Researcher: The target is a PaaI family thioesterase from Pseudomonadota: MTPALAQAFLSENFAPWVLALNPTVTEIGERGTTLSIPITPELNRTGGIVSGQAITALADTAMVLACGGHLGAMTPVGTVTLDTQFLRPASGDGLRAVAEVTRAGRSMIFARCTVIAEPRGTPVAMATATFAR

The starting antibody Fv is: VH: DVQLQESGPSLVKPSQTLSLTCSVTGDSLEYFDPSWIRKFPGNRLEYMGYVSYTGSTNYNPSLKSRISITRDTSKNQYYLDLNSVTTEDTATYYCANKQSDYWGQGTLVTVSA VL: DIVLTQSPATLSVTPGNSVSLSCRASQSVSKYLHWYQQKSHESPRLLIKFASILASGIPSRFSGSGSGTDFTLSINSVETEDFGMYFCQQQGDSPYTFGGGTKLEIK

Here is the predicted structure of the unmutated complex.
């Protein structure tokens, strides 16, 4: 599994509004997956900080890709739960979502993600999710 | 903001080990992926390698077993060790992140007897 | 290793005119191509990441296009501060490699 293959899967299988975040897979593998987006004015809410909706969409997408990275093959999964904790206001040049599978069972996959604001390197959100296989 | 600063010797003798330090400032270095890049005389750039935040290394095969990139998160420092240097290793050395978004100021290292 | 061939090696332009710089990869690097500017005695400065994304703080007169093997950096209405070296870098496959550069100079 390579970033280029994961990028193609993302482009072919995700909704246009998610792709409007301009996401790029920078790392993918069994041990972890990283997805990056630029911060643009379209993502900001009042006060010039990135909206929670954008952060949540990024984290969900990163964890879906992490499922494929963990399994060695990109397969659509269904989100069953998604919990996001917003740790601090998000601002900067971009967001980097670092996702990993914590456990893969036969029917369910458990994942987590940390969202980091660049260039400061500040964790701005943490998420967990469960997926149906 | 992440800021990077190289330090180390400017002159190293052939066959010795070149050791450089990158000092990094920022809020969180847990997810930082350090890398080293060098620029030879004549404007040729070479990506030397990186260490991911997970500890996985990726080194340029041209450097084979001569290169080691390590980190000390307690000191917010990253290190380059290049063994058995020759005059062909004379270059300006930059520390950077893996994606090469952020670069240090660069330090010129001359390998000469 | 993926070889990046930049052309032309030197490009002379009168300020106010537009230019395009080429980077060709020996095999596909998908969108994983970045463009840098380096002026004398300075560190490289990221201009464009992932072929087409303008880096923060970079004037909108810079743009990038391409995918696979053929990539272009465009500068609309070159300003005097734009003269210097331009490098492409690929991160589609290890080892990551740089092009040989294009020198942009005043005509």
């Amino acid at each position: 599994m390579t970033p280029a293959l994961a990028q193609a899967f993302l482009s072919e299988n995700f909704a246009p509004w998610v792709l409007a975040l301009n996401p790029t897979v920078t790392e993918i593998g069994e041990r972890g997956t990283t997805l990056s987006i630029p911060i643009t004015p379209e993502l900001n809410r009042t006060g010039g900080i990135v909206s929670g909706q954008a952060i949540t969409a990024l984290a969900d997408t990163a964890m879906v890709l992490a499922c494929g990275g963990h399994l060695g093959a990109m397969t659509p999964v269904g989100t069953v739960t998604l919990d996001t904790q917003f740790l601090r206001p998000a601002s900067g040049d971009g967001l980097r979502a670092v996702a990993e599978v914590t456990r893969a069972g036969r029917s369910m996959i458990f994942a987590r993600c940390t969202v980091i604001a660049e260039p400061r390197g500040t964790p701005v959100a943490m998420a967990t999710a469960t997926f149906a296989r | 903001d992440v800021q990077l600063q190289e330090s180390g010797p400017s002159l190293v003798k052939p066959s010795q080990t070149l050791s450089l330090t990158c000092s990094v400032t920022g809020d969180s270095l847990e997810y930082f992926d350090p890398s080293w890049i060098r620029k030879f005389p004549g404007n040729r750039l070479e990506y030397m390698g990186y260490v991911s935040y997970t500890g996985s290394t990726n080194y340029n095969p041209s450097l084979k077993s001569r290169i080691s990139i390590t980190r000390d998160t307690s000191k917010n420092q990253y290190y380059l060790d290049l063994n058995s240097v020759t005059t062909e290793d004379t270059a300006t050395y930059y520390c950077a992140n893996k994606q090469s978004d952020y670069w240090g100021q660069g330090t010129l290292v001359t390998v000469s007897a | 290793d993926i070889v990046l061939t930049q052309s032309p090696a030197t490009l002379s332009v009168t300020p106010g005119n537009s230019v395009s710089l080429s980077c060709r990869a020996s095999q596909s690097v998908s969108k994983y191509l970045h463009w840098y500017q380096q002026k004398s005695h300075e560190s490289p400065r990221l201009l464009i990441k992932f072929a087409s994304i303008l880096a923060s703080g970079i004037p909108s007169r810079f743009s990038g296009s391409g995918s696979g093997t053929d990539f272009t950096l465009s500068i609309n209405s070159v300003e005097t501060e734009d003269f210097g070296m331009y490098f492409c870098q690929q991160q589609g496959d290890s080892p990551y490699t740089f092009g040989g550069g294009t020198k942009l100079e005043i005509k």

Where does it sit?

Modeller: It lies across the target's strands, with the heavy chain near Glu27, Arg96 and the Arg120 loop, and the light chain on Thr24, Thr26 and the N-terminal helix. H: and L: mark antibody residues, numbered sequentially along each chain; unprefixed residues are the target's. Every structure and outcome here is computed, not measured.

Researcher: What does L:Phe50Met do in CDR-L2?

Modeller: It is strongly disfavored by the calculation. The phenylalanine rests against Thr24 and Thr26, whereas the mutant has no reliable pose. A flexible chain may be a poor substitute for a flat ring on this strand.

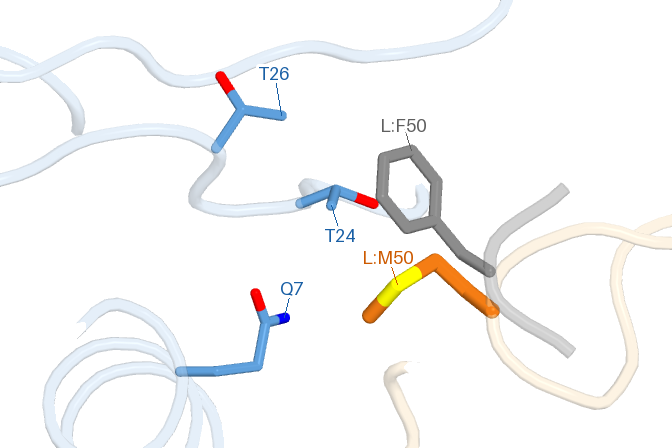
L:Phe50Met beside Gln7, Thr24 and Thr26, with the old side chain gray, the new one orange and target residues blue. Each close-up shows one of several predicted models, with close polar atoms joined by dashes; the text follows the consensus of the predictions, so the two can differ.

Researcher: And L:Phe50Thr?

Modeller: Predicted affinity falls sharply, and the placement is again uncertain. Threonine is probably too small to cover Thr24 and Thr26.

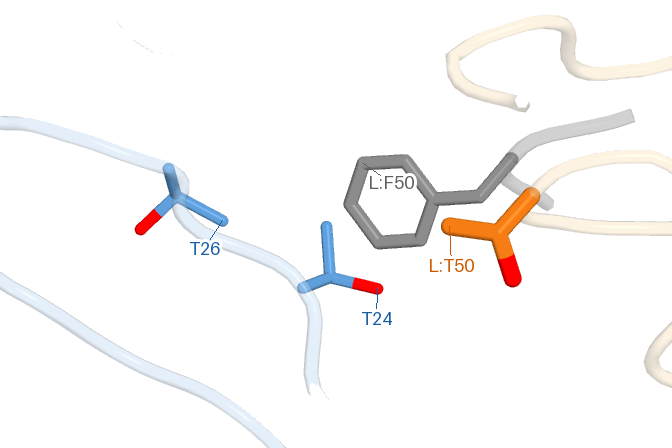
L:Phe50Thr with Thr24 and Thr26.

Researcher: What about L:Ile53Gln, in the same loop?

Modeller: Predicted binding is improved, making this the incumbent. Isoleucine only grazes Asn22 and Pro38, while glutamine settles against Pro38. Its longer, polar side chain may suit this loop surface better.

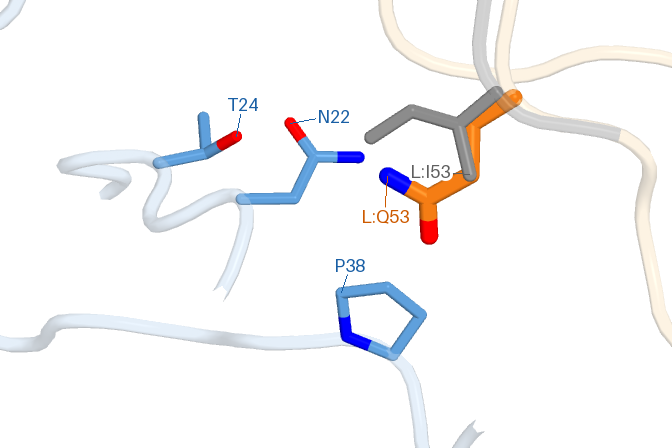
L:Ile53Gln near Asn22, Thr24 and Pro38.

Researcher: How does L:Phe50Leu fare?

Modeller: It is expected to hurt badly. No dependable pose emerges, so hydrophobicity alone seems insufficient. Together, the substitutions suggest that Thr24 and Thr26 need the broad aromatic face.

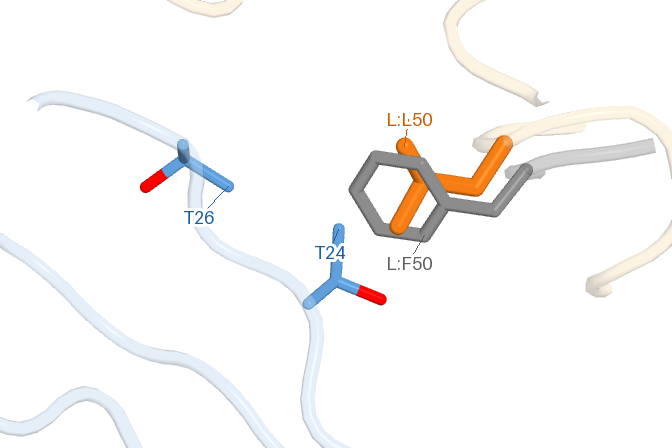
L:Phe50Leu with Thr24 and Thr26.

Researcher: What happens with H:Gly26Glu in CDR-H1?

Modeller: It is predicted to be neutral, so glycine stays. Either residue merely brushes Arg120, and no salt bridge forms. H:Asp27 loses hydrogen bonds to Arg120 and Thr122, and H:Ser28 leaves Pro123, apparently at little net cost.

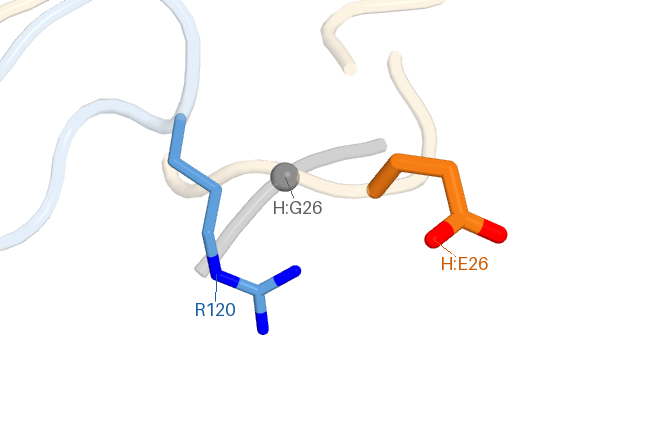
H:Gly26Glu beside Arg120.

Researcher: And L:Tyr32Leu in CDR-L1?

Modeller: The calculation favors it, and it becomes the incumbent. Tyrosine packs against Pro3, Ala4, Thr24 and Val25, hydrogen bonding to Gln7 and the Pro3 and Val25 backbones. Leucine gives up those bonds and lies against Pro3, Thr24 and Thr26. The pose shifts: H:Tyr31 reaches Pro123, H:Asp27 and H:Ser28 lose contacts, and H:Asp101 nears the like-charged Asp93 and Glu118. A compact, branched side chain may let the antibody seat better overall.

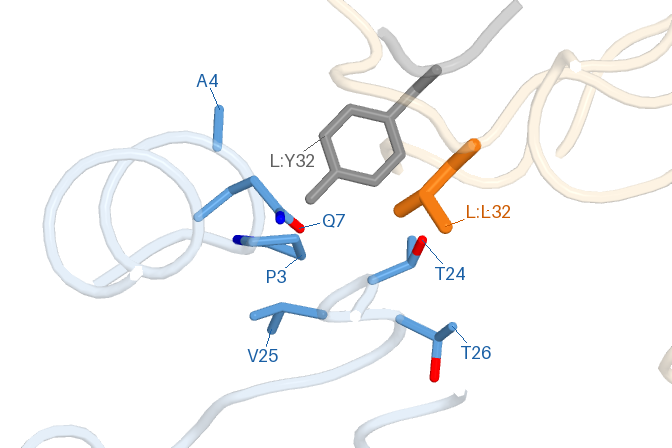
L:Tyr32Leu among Pro3, Ala4, Gln7, Thr24, Val25 and Thr26.

Researcher: What of its neighbour, L:Lys31Gln?

Modeller: Predicted binding is essentially unchanged, and lysine is kept. Lysine hydrogen bonds to Asn22, Thr24 and the Pro23 backbone; glutamine retains the Thr24 bond and turns to Gln7. With small gains and losses elsewhere too, the positive charge seems dispensable.

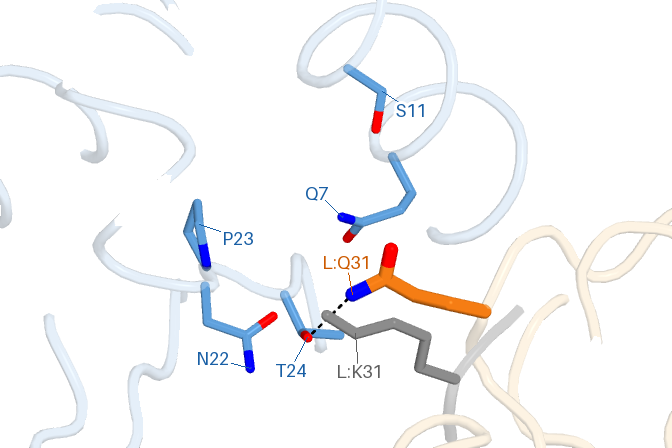
L:Lys31Gln near Gln7, Asn22, Pro23 and Thr24.

Researcher: Suppose H:Tyr31Trp and L:Leu32Arg come together?

Modeller: The pair is predicted to be highly deleterious, leaving no trustworthy pose. In the incumbent, H:Tyr31 makes a backbone hydrogen bond with Arg96 and nestles against Thr114, Ile116 and Pro123, while L:Leu32 covers Pro3, Thr24 and Thr26. Tryptophan could be too bulky, or arginine's charge unwelcome; their effects cannot be separated.

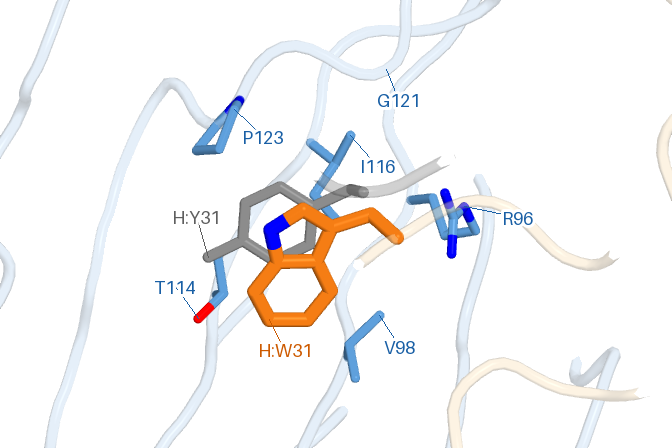
H:Tyr31Trp with Arg96, Thr114, Ile116 and Pro123.

Researcher: What does H:Asp33Glu do in CDR-H1?

Modeller: Predicted affinity rises, giving a new incumbent. Aspartate hardly reaches Arg96, but glutamate, a methylene longer, forms a salt bridge with it. H:Tyr31 and H:Tyr53 also gain packing on Val98. These gains presumably outweigh having the negative Glu27 close by.

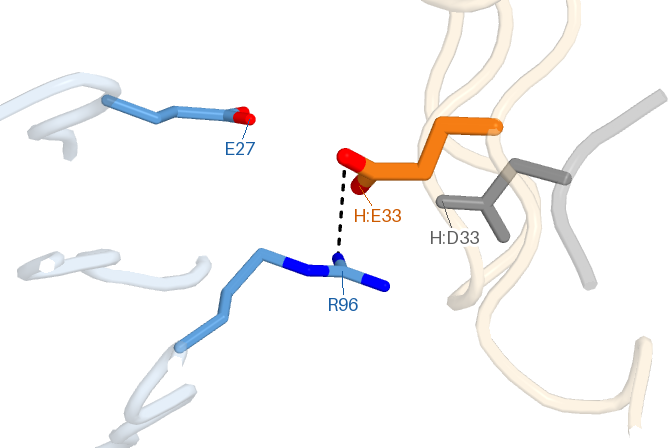
H:Asp33Glu with Glu27 and Arg96.

Researcher: How about H:Tyr31Ile with L:Leu32Phe?

Modeller: Predicted binding is greatly reduced, and the mutant cannot be placed with confidence. Isoleucine removes the ring lying on Val98, Thr114, Ile116 and Pro123, while phenylalanine adds bulk by Pro3, Ala4 and Thr24. Either or both could be responsible.

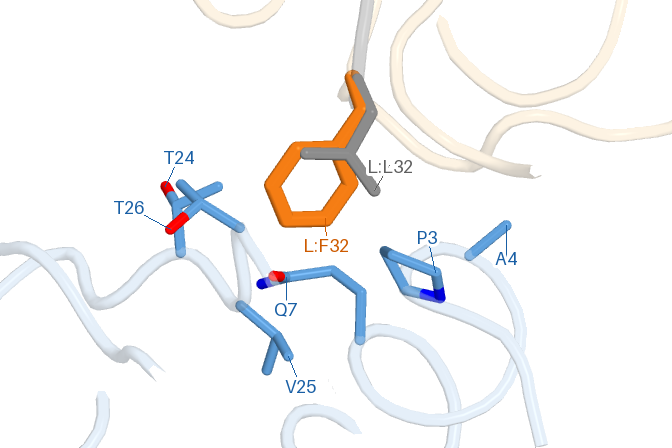
L:Leu32Phe, with the mutant laid onto the earlier design's pose, near Pro3, Ala4 and Thr24.

Researcher: And H:Gln99Asn in CDR-H3?

Modeller: That is expected to hurt, so glutamine remains. It packs against Thr26, whereas asparagine holds no lasting target contact, probably because it is too short. A new hydrogen bond from H:Tyr102 to the Pro119 backbone does not compensate.

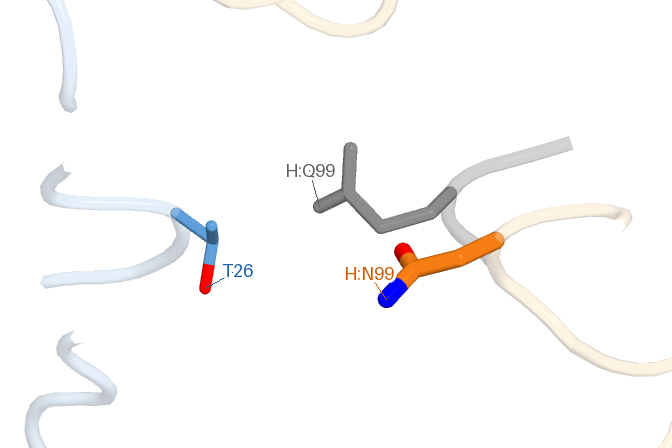
H:Gln99Asn beside Thr26.

Researcher: What comes of L:Ser56Leu in CDR-L2?

Modeller: The calculation shows no real preference, and serine stays. Serine only skims Asp93; leucine makes a backbone hydrogen bond with it and packs against Asp93 and Pro119. The extra contacts bring no evident benefit.

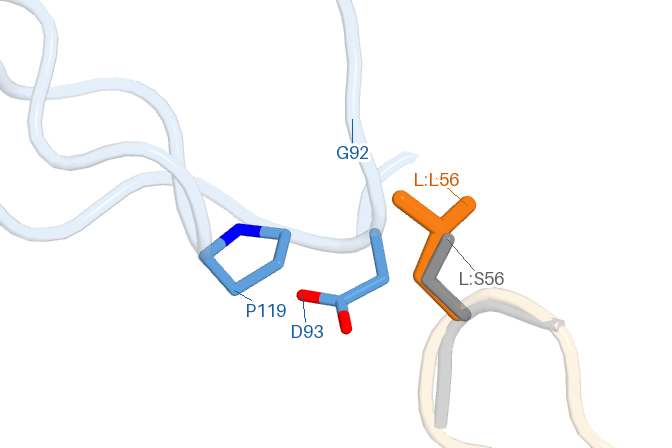
L:Ser56Leu near Asp93 and Pro119, with the old binder laid onto the new pose.

Researcher: And L:Ser56Gly?

Modeller: This is also predicted to be neutral, and the incumbent stands. The faint contact with Asp93 disappears. Since neither enlarging nor removing the side chain matters much, the position looks peripheral.

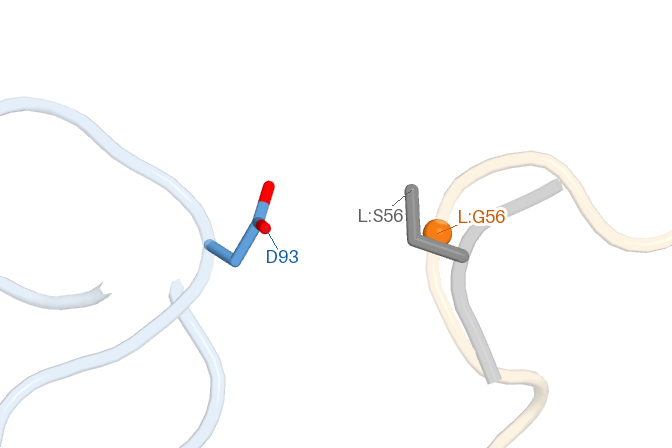
L:Ser56Gly beside Asp93.

Researcher: What about L:Leu32Met?

Modeller: Predicted affinity falls, so leucine is retained. Methionine keeps Pro3 and Thr24 but trades Ala4 for Val25, and H:Tyr31 loses Pro123. Leucine's branched shape may position the antibody better than a flexible chain does.

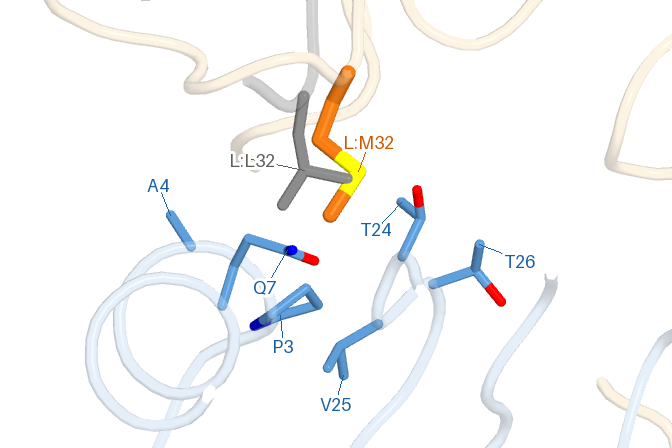
L:Leu32Met among Pro3, Ala4, Thr24 and Val25.

Researcher: How do H:Gln99Glu and L:Ser30Asn fare together?

Modeller: They are predicted to be beneficial, and both enter the incumbent. H:Glu99 preserves the packing on Thr26 and adds a hydrogen bond to it. L:Asn30, in CDR-L1, lies against Ala4 and Gln7 just as serine does. H:Glu33 also stops crowding Glu27. The new bond is a plausible contributor, but neither mutation is tested alone.

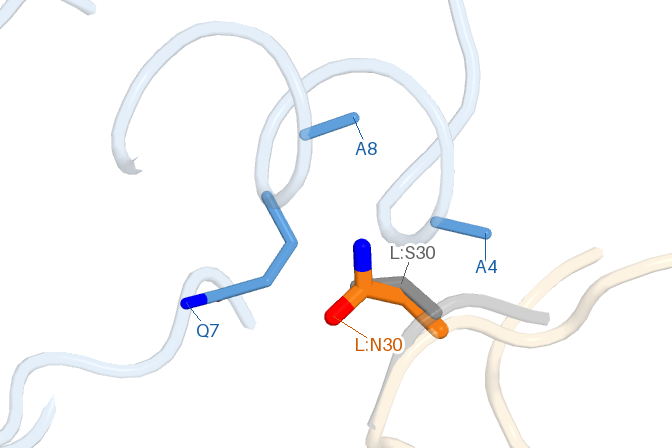
L:Ser30Asn with Ala4, Gln7 and Ala8.

Researcher: And H:Tyr102Ile in CDR-H3?

Modeller: Predicted binding is about unchanged, so tyrosine stays. It only grazes Glu118, and isoleucine makes no persistent contact, so there seems little to lose.

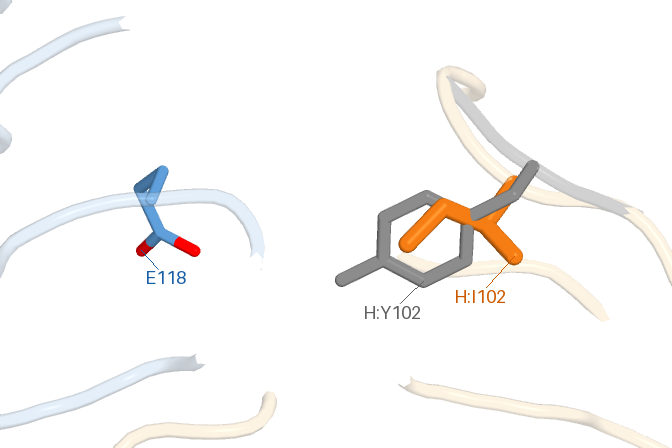
H:Tyr102Ile beside Glu118.

Researcher: Which design comes out best?

Modeller: The one carrying H:Asp33Glu, H:Gln99Glu, L:Ser30Asn, L:Tyr32Leu and L:Ile53Gln. The calculation favors it strongly over the start and is confident of its interface.

Its sequence is: VH: DVQLQESGPSLVKPSQTLSLTCSVTGDSLEYFEPSWIRKFPGNRLEYMGYVSYTGSTNYNPSLKSRISITRDTSKNQYYLDLNSVTTEDTATYYCANKESDYWGQGTLVTVSA VL: DIVLTQSPATLSVTPGNSVSLSCRASQSVNKLLHWYQQKSHESPRLLIKFASQLASGIPSRFSGSGSGTDFTLSINSVETEDFGMYFCQQQGDSPYTFGGGTKLEIK

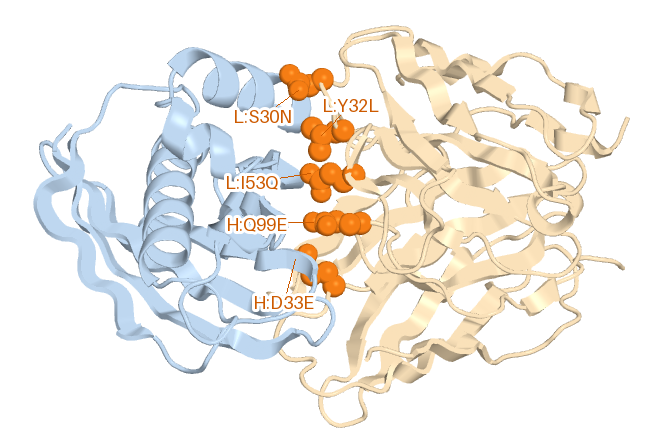
The whole final complex, with the target pale blue, the binder pale orange and side chains that differ from the start as orange spheres.

Researcher: So what does this target want from a binder?

Modeller: The predictions favor an aromatic L:Phe50 over Thr24 and Thr26, and a compact, branched L:Leu32 against Pro3 and Thr24. They favor side chains with enough reach: H:Glu33 to Arg96, L:Gln53 to Pro38, and glutamine or glutamate at H:99 to Thr26. H:Tyr31 covers Val98, Thr114, Ile116 and Pro123 and looks worth keeping, although it is only ever replaced alongside another mutation. Salt bridges from H:Lys98 to Glu27 and H:Asp27 to Arg120 are also modelled, but untested.

H:26, H:102, L:31 and L:56 tolerate the substitutions tried without predicted gain. The predictions argue against losing the ring at L:50, shortening H:99, putting methionine or tyrosine at L:32, and either of the paired replacements at H:31 and L:32.